# Designing an antibody Fv against a DUF4258 domain-containing protein from Gemmata obscuriglobus

Target sequence: MTTFKVHEQHEDRDDAMVLEAETPRHAADEYARRFIRRELERWGPQVICPDYVILVRRPGGRPTRFVAYPTPGGDVAVRTIPD

Starting Fv, numbered sequentially along each chain: VH: EVQLQQSGPELEKPGASVKISCMASGYDFTYHPMNWVKQSNGKSLEWIGNIYPASGVARYNQKFKDKATLTVDKSSSTAYMQLKSLTSEDSAVYYCARSNFVPDRGYYFKYWGQGTSVTVSS VL: DIVMTQSPATLSVTPGDRVSLSCRASQSISNKLHWYQQKSHESPRLLIKYATQSVIPSRFSGSGSGSDFTLSINSVEPEDVGVYYCQNSYNDPFTFGSGTKLEIK

Predicted structure:
């Protein structure tokens, strides 16, 4: 388990959620479930689009980037994207 | 460099409508809800509602549901609030404010427009 | 709706005083409480988010959680004159306290 800081690319970095996960992908997935699920329920599926990017950082590390998108049933999925 | 620039003061008669604009710059307008806040007599602050620009979906404080209509124009990064059937109780300063959202922690208003004064005279 | 009660309504102080402003929510709102300063003829300015997190390093600090919250100013200066609002973001509608006016004797 590693401590990650996770935020959506347009939110403030100092508001990053602190998550314990085994990998950056697991941290992005958990963030997406909490952030995007609530936004999907509140605002509908247009919350998620191809450029909706999540940044995941180890302490002192460079961010790993993920794209989040909605799935049937109101959940979300993530995939990595290159920098 | 986030800036919210509101339209100028309005003087209207009872029964009229007014539409206030809030032009956003310095961030991606599409993915940040825009909020509207009423301030009466320089004291009382009341949340009117918000709108998510990507979808155009608006949510309202029940008190303002029949008074205010929120819209956006994504191409100009501008949010609008229309107030209808104006009365003297609608005389106030109206702010737009961009919310930031953090999962499990909620929203806060970091960026505010300069305010638009609306005066309803008899 | 969650009612936010601020006290005192007005606080007259001497420069250098340490002061505390109270905000009470009508139900538990966890840490979903934010503090704003509004100077005359200006927009509200965010000071504290999530009860305790300072937005800009300053003489302002926040404390509390649940339903009882405090904004502290460790040494009041003349530029601190204004009205201070707490704001609930626990659920819709977001609600503000009626404010505490801070003034210099």
């Amino acid at each position: 388990m590693t401590t990650f800081k996770v935020h959506e690319q347009h939110e403030d970095r100092d508001d990053a959620m602190v998550l314990e996960a085994e990998t950056p992908r697991h941290a992005a997935d958990e963030y997406a479930r909490r952030f995007i699920r609530r936004e999907l329920e509140r605002w509908g599926p247009q919350v998620i689009c191809p450029d909706y990017v999540i940044l995941v950082r180890r302490p002192g590390g460079r961010p790993t980037r993920f794209v989040a998108y909605p799935t049937p049933g109101g959940d979300v999925a993530v995939r990595t994207i290159p920098d | 460099e986030v800036q919210l620039q509101q339209s100028g003061p309005e003087l209207e008669k009872p029964g009229a409508s007014v539409k206030i604009s809030c032009m956003a710059s310095g961030y991606d307008f599409t993915y940040h809800p825009m909020n509207w806040v009423k301030q009466s007599n320089g004291k009382s602050l009341e949340w009117i509602g918000n709108i998510y620009p990507a979808s155009g979906v608006a949510r309202y404080n029940q008190k303002f549901k029949d008074k205010a209509t929120l819209t956006v124009d994504k191409s100009s990064s501008t949010a609008y609030m229309q107030l209808k059937s104006l009365t003297s109780e609608d005389s106030a300063v109206y702010y737009c404010a961009r919310s930031n959202f953090v999962p499990d922690r909620g929203y806060y208003f970091k960026y505010w427009g300069q305010g638009t004064s609306v005066t309803v005279s008899s | 709706d969650i009612v936010m009660t601020q006290s005192p309504a007005t606080l007259s102080v001497t420069p250098g005083d340490r002061v505390s402003l109270s905000c009470r929510a009508s139900q538990s709102i966890s840490n979903k409480l934010h503090w704003y300063q509004q100077k005359s003829h200006e927009s509200p300015r965010l000071l504290i988010k999530y009860a305790t997190q300072s937005v800009i390093p300053s003489r302002f600090s926040g404390s509390g959680s649940g339903s009882d919250f405090t904004l502290s100013i460790n040494s009041v200066e003349p530029e601190d004159v204004g009205v201070y609002y707490c704001q609930n973001s626990y659920n819709d509608p977001f609600t503000f306290g009626s404010g505490t006016k801070l003034e210099i004797k």

All structures and effects described here were predicted by computation and assessed at the interface, not measured.

## Trial 1: heavy-chain V57→A

With V57→A in CDR-H2, the modelled interface deteriorated. Valine had rested against W43 on a target helix, and the alanine variant could not be placed reliably. Trimming the side chain probably removed useful nonpolar cover from the tryptophan. The starting design remained the incumbent.

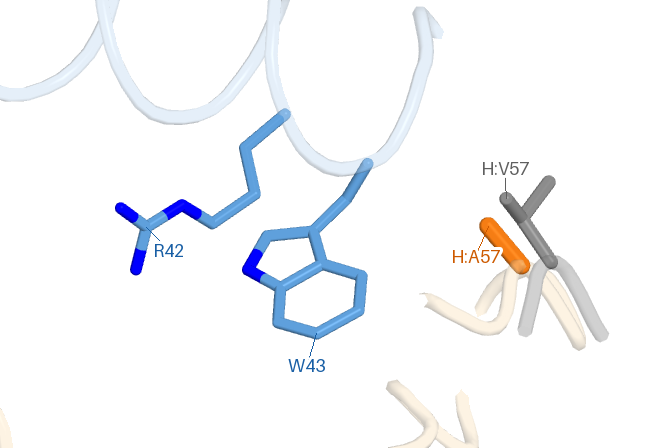
Heavy-chain V57→A near target R42 and W43, with the old side chain gray, the new one orange and target residues blue. These views use one predicted model apiece and draw its polar contacts as dashes; a bond that most other predictions lack is treated as absent in the text.

## Trial 2: heavy-chain Y31→W, V57→A and F101→L

Combining Y31→W, V57→A and F101→L also made the modelled interface deteriorate, leaving the binding geometry uncertain. In CDR-H1, Y31 had touched target C49 and hydrogen-bonded to D51. In CDR-H3, F101 had lain against target F35 and E39, with a backbone hydrogen bond to E11. Because V57→A was unfavorable alone, the other changes could not be judged.

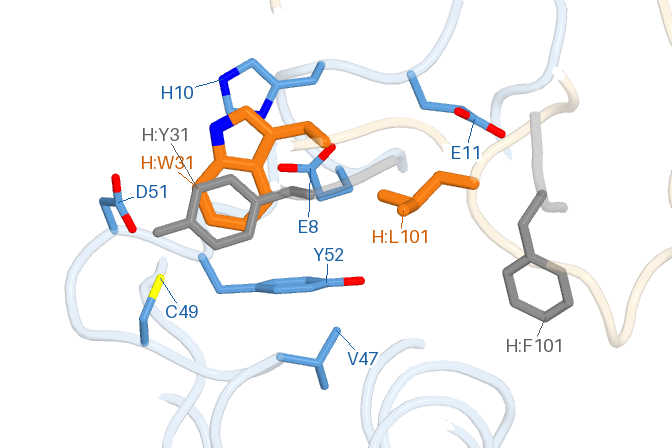
Heavy-chain Y31→W and F101→L, with target residues including E11, C49 and D51.

## Trial 3: heavy-chain N50→H, Y52→T and Y108→F

The modelled interface deteriorated under N50→H, Y52→T and Y108→F, and no dependable pose emerged. Heavy-chain N50 and Y52 had both met target W43, with Y52 also reaching V47. Y108 had hydrogen-bonded to target D15, which a phenylalanine side chain cannot do. Any of these changes could have been responsible.

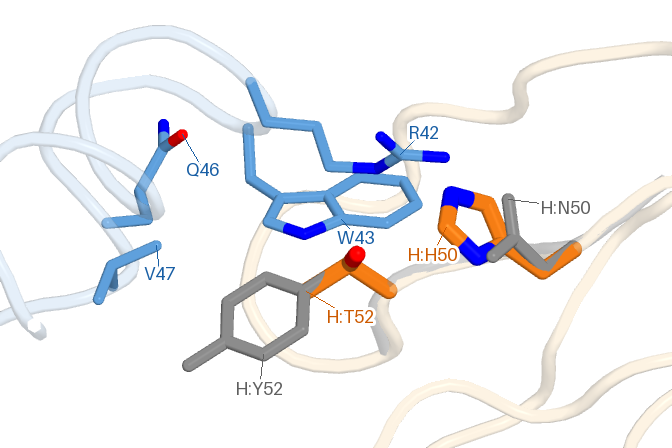
Heavy-chain Y52→T and N50→H, laid onto the earlier pose near target W43 and V47.

## Trial 4: heavy-chain F101→Y, D104→G and Y108→T

Changing CDR-H3 through F101→Y, D104→G and Y108→T produced a poorer modelled interface, with no trustworthy placement. Glycine could not keep D104's salt bridge to target R34, and threonine may have been too short to reach target D15. The effect of adding a hydroxyl to F101 could not be separated from these.

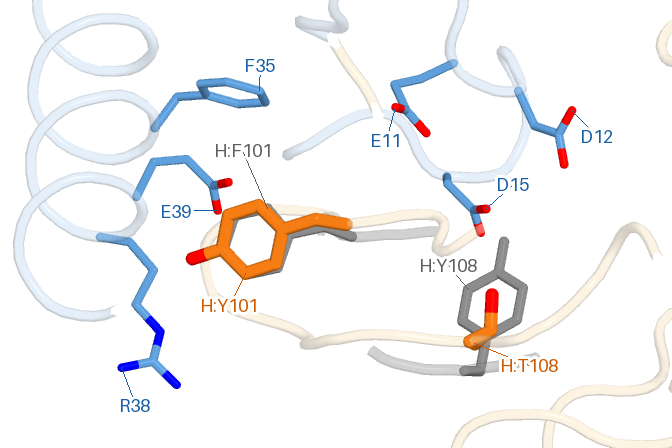
Heavy-chain F101→Y and Y108→T, with target residues including D15, F35 and E39.

## Trial 5: heavy-chain Y52→L, V102→I and Y108→K

After Y52→L, V102→I and Y108→K, the modelled interface held about level. Leucine kept target W43 but lost V47, isoleucine met target E8, E11 and F35 in place of D15, and lysine formed a salt bridge with D15. The pose shifted, drawing heavy-chain Y31 from target C49 and D51 toward H10. Gains and losses apparently balanced, and the incumbent stayed.

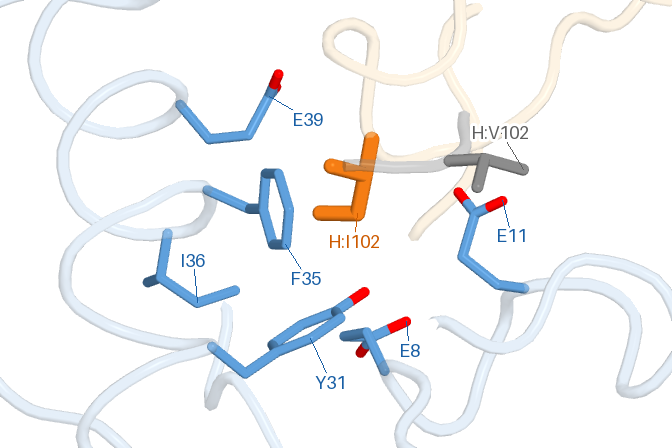
Heavy-chain V102→I near target E8, E11 and F35, with the old binder laid onto the new pose.

## Trial 6: heavy-chain H32→N, Y52→W and K110→F

H32→N, Y52→W and K110→F together caused the modelled interface to deteriorate. H32 had touched target H10, and K110 had formed a salt bridge with target D12 that phenylalanine cannot make. Tryptophan may also have crowded target W43 and V47, but the pose was too uncertain to tell.

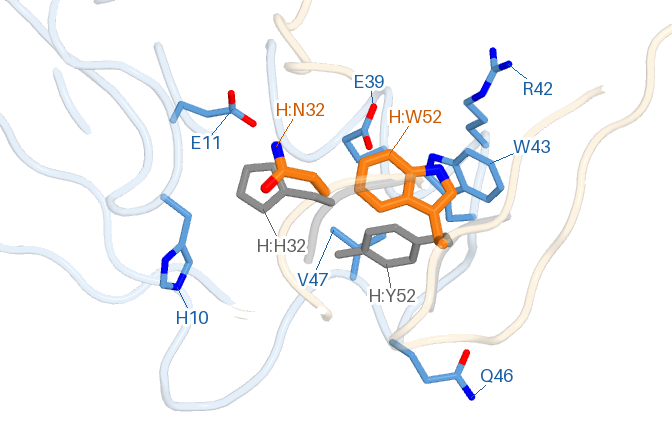
Heavy-chain Y52→W and H32→N, laid onto the earlier pose near target H10, W43 and V47.

## Trial 7: heavy-chain Y31→W, H32→S and Y52→E

Deterioration of the modelled interface also followed Y31→W, H32→S and Y52→E, again without a reliable arrangement. The changes removed the tyrosine that bonded to target D51 and shortened the residue beside target H10. Glutamate also brought charge toward the largely nonpolar W43 and V47, a plausible but unisolated cost.

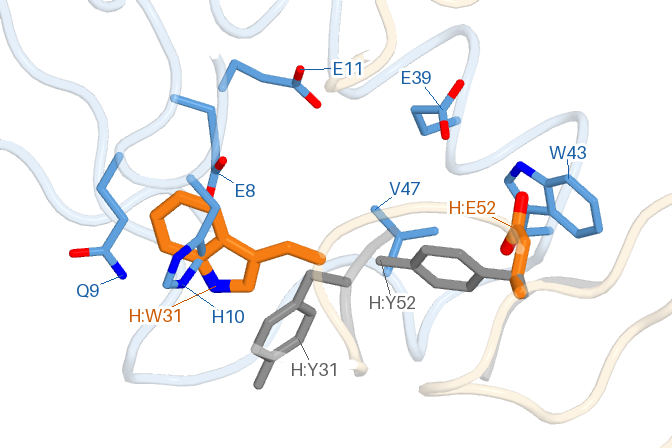
Heavy-chain Y31→W and Y52→E, laid onto the earlier pose near target H10, W43 and V47.

## Trial 8: heavy-chain Y52→L, S55→N and Y108→K

Y52→L, S55→N and Y108→K left the modelled interface essentially unchanged. Leucine touched both target W43 and V47, while asparagine kept serine's contact with Q46 and hydrogen-bonded to the W43 backbone. Lysine paired with target E11 and D15. These new polar interactions brought no net gain, so the incumbent was retained.

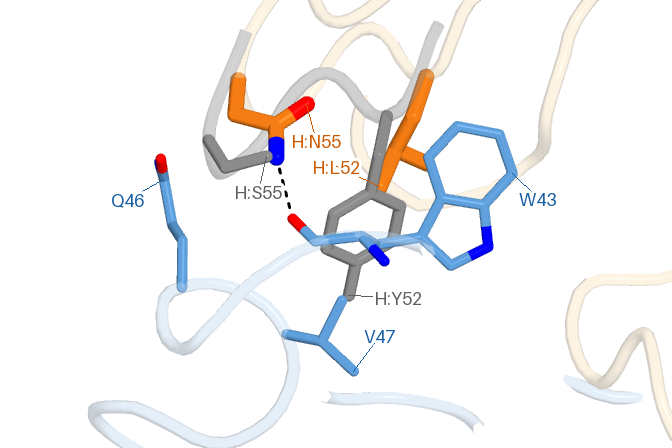
Heavy-chain Y52→L and S55→N beside target W43, Q46 and V47.

## Trial 9: heavy-chain Y52→H

With Y52→H alone, the modelled interface improved greatly. Histidine met target W43 and V47 just as tyrosine had, but neighboring heavy-chain A54 now reached V47 too. Heavy-chain Y31 gained target H10 while losing C49 and its former hydrogen bond to D51, and heavy-chain D28 left H10.

The smaller ring may have let CDR-H2 settle closer to the helix, although the contacts did not fully explain so large a gain. This variant became the incumbent.

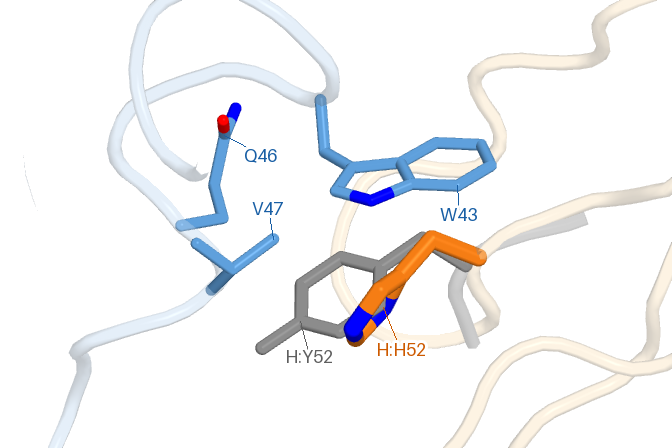
Heavy-chain Y52→H beside target W43, Q46 and V47.

## Trial 10: heavy-chain V102→Y

On the new incumbent, V102→Y made the modelled interface deteriorate. Valine had touched target D15, whereas tyrosine also reached target H7, E11 and Y31. Wider contact did not help, perhaps because the bulky ring fitted awkwardly there.

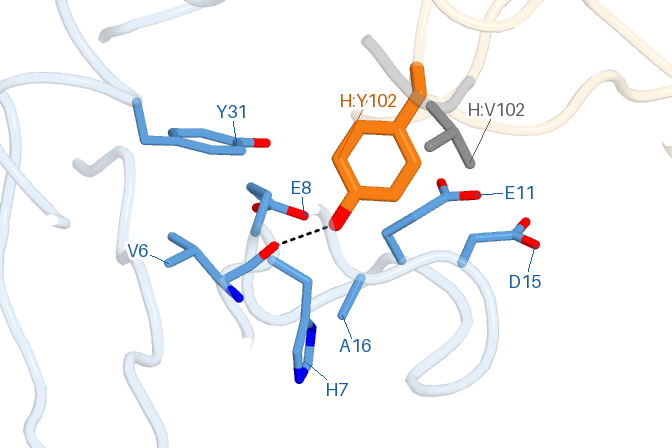
Heavy-chain V102→Y among target residues including H7, E11, D15 and Y31.

## Trial 11: heavy-chain P33→G, R59→K and R105→M

The modelled interface deteriorated sharply with P33→G, R59→K and R105→M. Glycine lost proline's contact with target W43. Methionine gave up arginine's hydrogen bond to the target D15 backbone and only grazed R34 and F35. Lysine still lay against target R42 and W43, without the close approach of like charges.

Heavy-chain N50 and Y107 gained contact with R42, but heavy-chain S55 lost its bond to the W43 backbone, and light-chain K49 its salt bridge to target D14. The combined losses apparently outweighed any electrostatic relief.

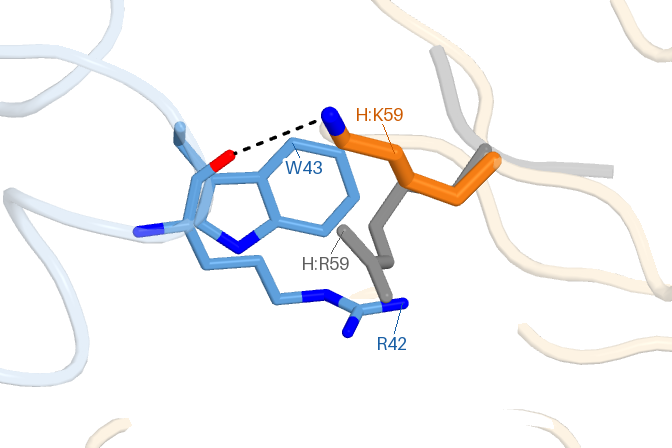
Heavy-chain R59→K beside target R42 and W43.

## Trial 12: heavy-chain V57→L

Enlarging the side chain through V57→L led the modelled interface to deteriorate. Leucine still touched target W43, and heavy-chain Y31 gained contact with target D51, so the contacts offered no explanation. Since alanine had also fared worse, valine's size and shape seemed to suit this spot.

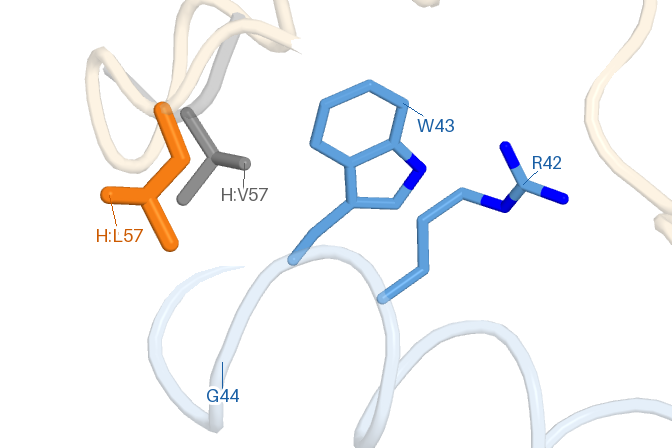
Heavy-chain V57→L near target R42, W43 and G44.

## Trial 13: heavy-chain V57→D, N100→W and F101→L

A large deterioration of the modelled interface accompanied V57→D, N100→W and F101→L, and the pose became uncertain. In the incumbent, N100 had only brushed target D12, and F101 had leaned on target E39. Charge beside target W43 or extra bulk in CDR-H3 could have been costly, but neither was tested alone.

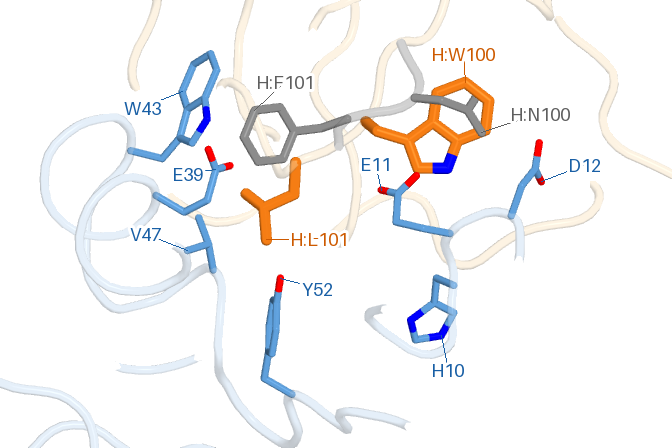
Heavy-chain F101→L and N100→W, laid onto the earlier pose near target E11, D12 and E39.

## Trial 14: heavy-chain Y31→G

Removing a side chain with Y31→G made the modelled interface deteriorate. Tyrosine had touched target H10 and hydrogen-bonded to the D51 backbone, while glycine made no lasting contact. Heavy-chain A54 gained target Q46, but light-chain K49 lost its salt bridge to D14. Position 31 apparently needed enough reach to engage the target's loops.

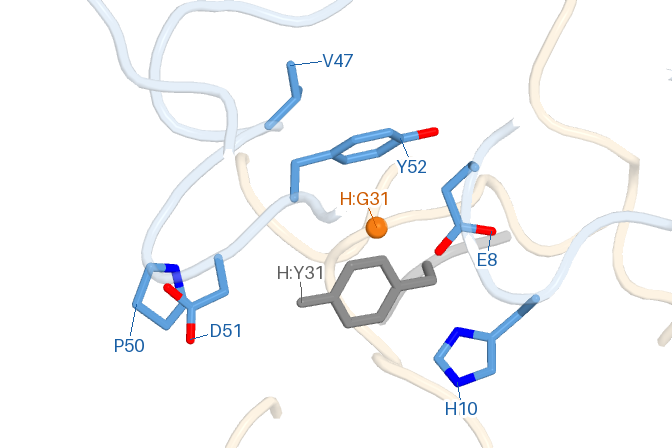
Heavy-chain Y31→G, with target residues including H10 and D51.

## Trial 15: heavy-chain H52→L

Under H52→L, the modelled interface deteriorated markedly. Leucine kept target W43 but lost V47. Heavy-chain A54 also left V47, and S55 lost its bond to the W43 backbone, although R105 gained target F35. Alongside tyrosine's poorer showing, this suggested that a compact, polar ring seated CDR-H2 better than hydrophobic bulk did.

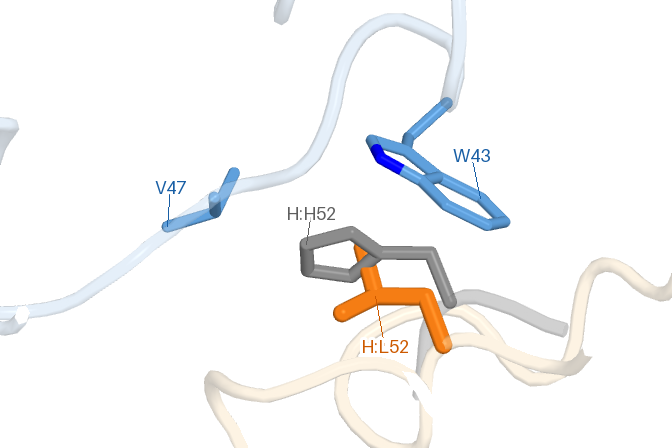
Heavy-chain H52→L beside target W43 and V47.

## Trial 16: heavy-chain Y31→K, F101→I and K110→R

Together, Y31→K, F101→I and K110→R improved the modelled interface greatly. Lysine preserved the contact with target H10 and the bond to the D51 backbone, while arginine kept the salt bridge to target D12. Isoleucine met target H10 and E11 instead of E39, and the backbones of heavy-chain I101 and V102 both hydrogen-bonded to E11.

Closer engagement of this acidic loop may have produced the gain, though no single change could be credited. The variant became the incumbent.

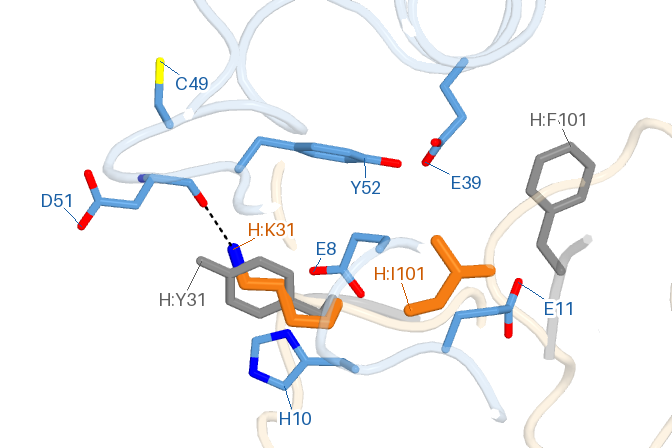
Heavy-chain F101→I and Y31→K, with target residues including H10, E11 and D51.

## The resulting design

The best design carried heavy-chain Y31→K, Y52→H, F101→I and K110→R. Its interface was confidently predicted and far better than that of the start.

Final sequence: VH: EVQLQQSGPELEKPGASVKISCMASGYDFTKHPMNWVKQSNGKSLEWIGNIHPASGVARYNQKFKDKATLTVDKSSSTAYMQLKSLTSEDSAVYYCARSNIVPDRGYYFRYWGQGTSVTVSS VL: DIVMTQSPATLSVTPGDRVSLSCRASQSISNKLHWYQQKSHESPRLLIKYATQSVIPSRFSGSGSGSDFTLSINSVEPEDVGVYYCQNSYNDPFTFGSGTKLEIK

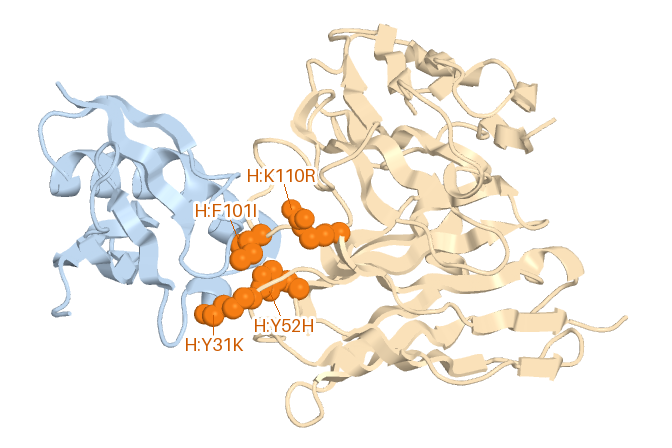
The final complex, with the target pale blue, the binder pale orange and side chains that differ from the start as orange spheres.

## What the predictions favor against this target

On the helix bearing target W43 and V47, the predictions favored closely fitting side chains. Heavy-chain P33, N50, H52, V57 and R59 surrounded W43, with S55 bonding to its backbone and A54 touching V47. The clearest preferences were histidine over tyrosine or leucine at 52, and valine over alanine or leucine at 57.

At the acidic loop spanning target H10 to D15, the favored design offered hydrogen-bond donors and positive charge. The heavy-chain backbone at 101 and 102 met E11, Y108 bonded to D15, R110 paired with D12, and light-chain K49 paired with D12 and D15. Heavy-chain position 31 called for a long donor side chain reaching target H10 and the D51 backbone, while heavy-chain D104 complemented target R38.

The predictions argued against glycine at heavy-chain 31 and tyrosine at 102. Combinations that stripped side chains from around W43 or removed charged partners also fared poorly, although their individual costs remained unresolved.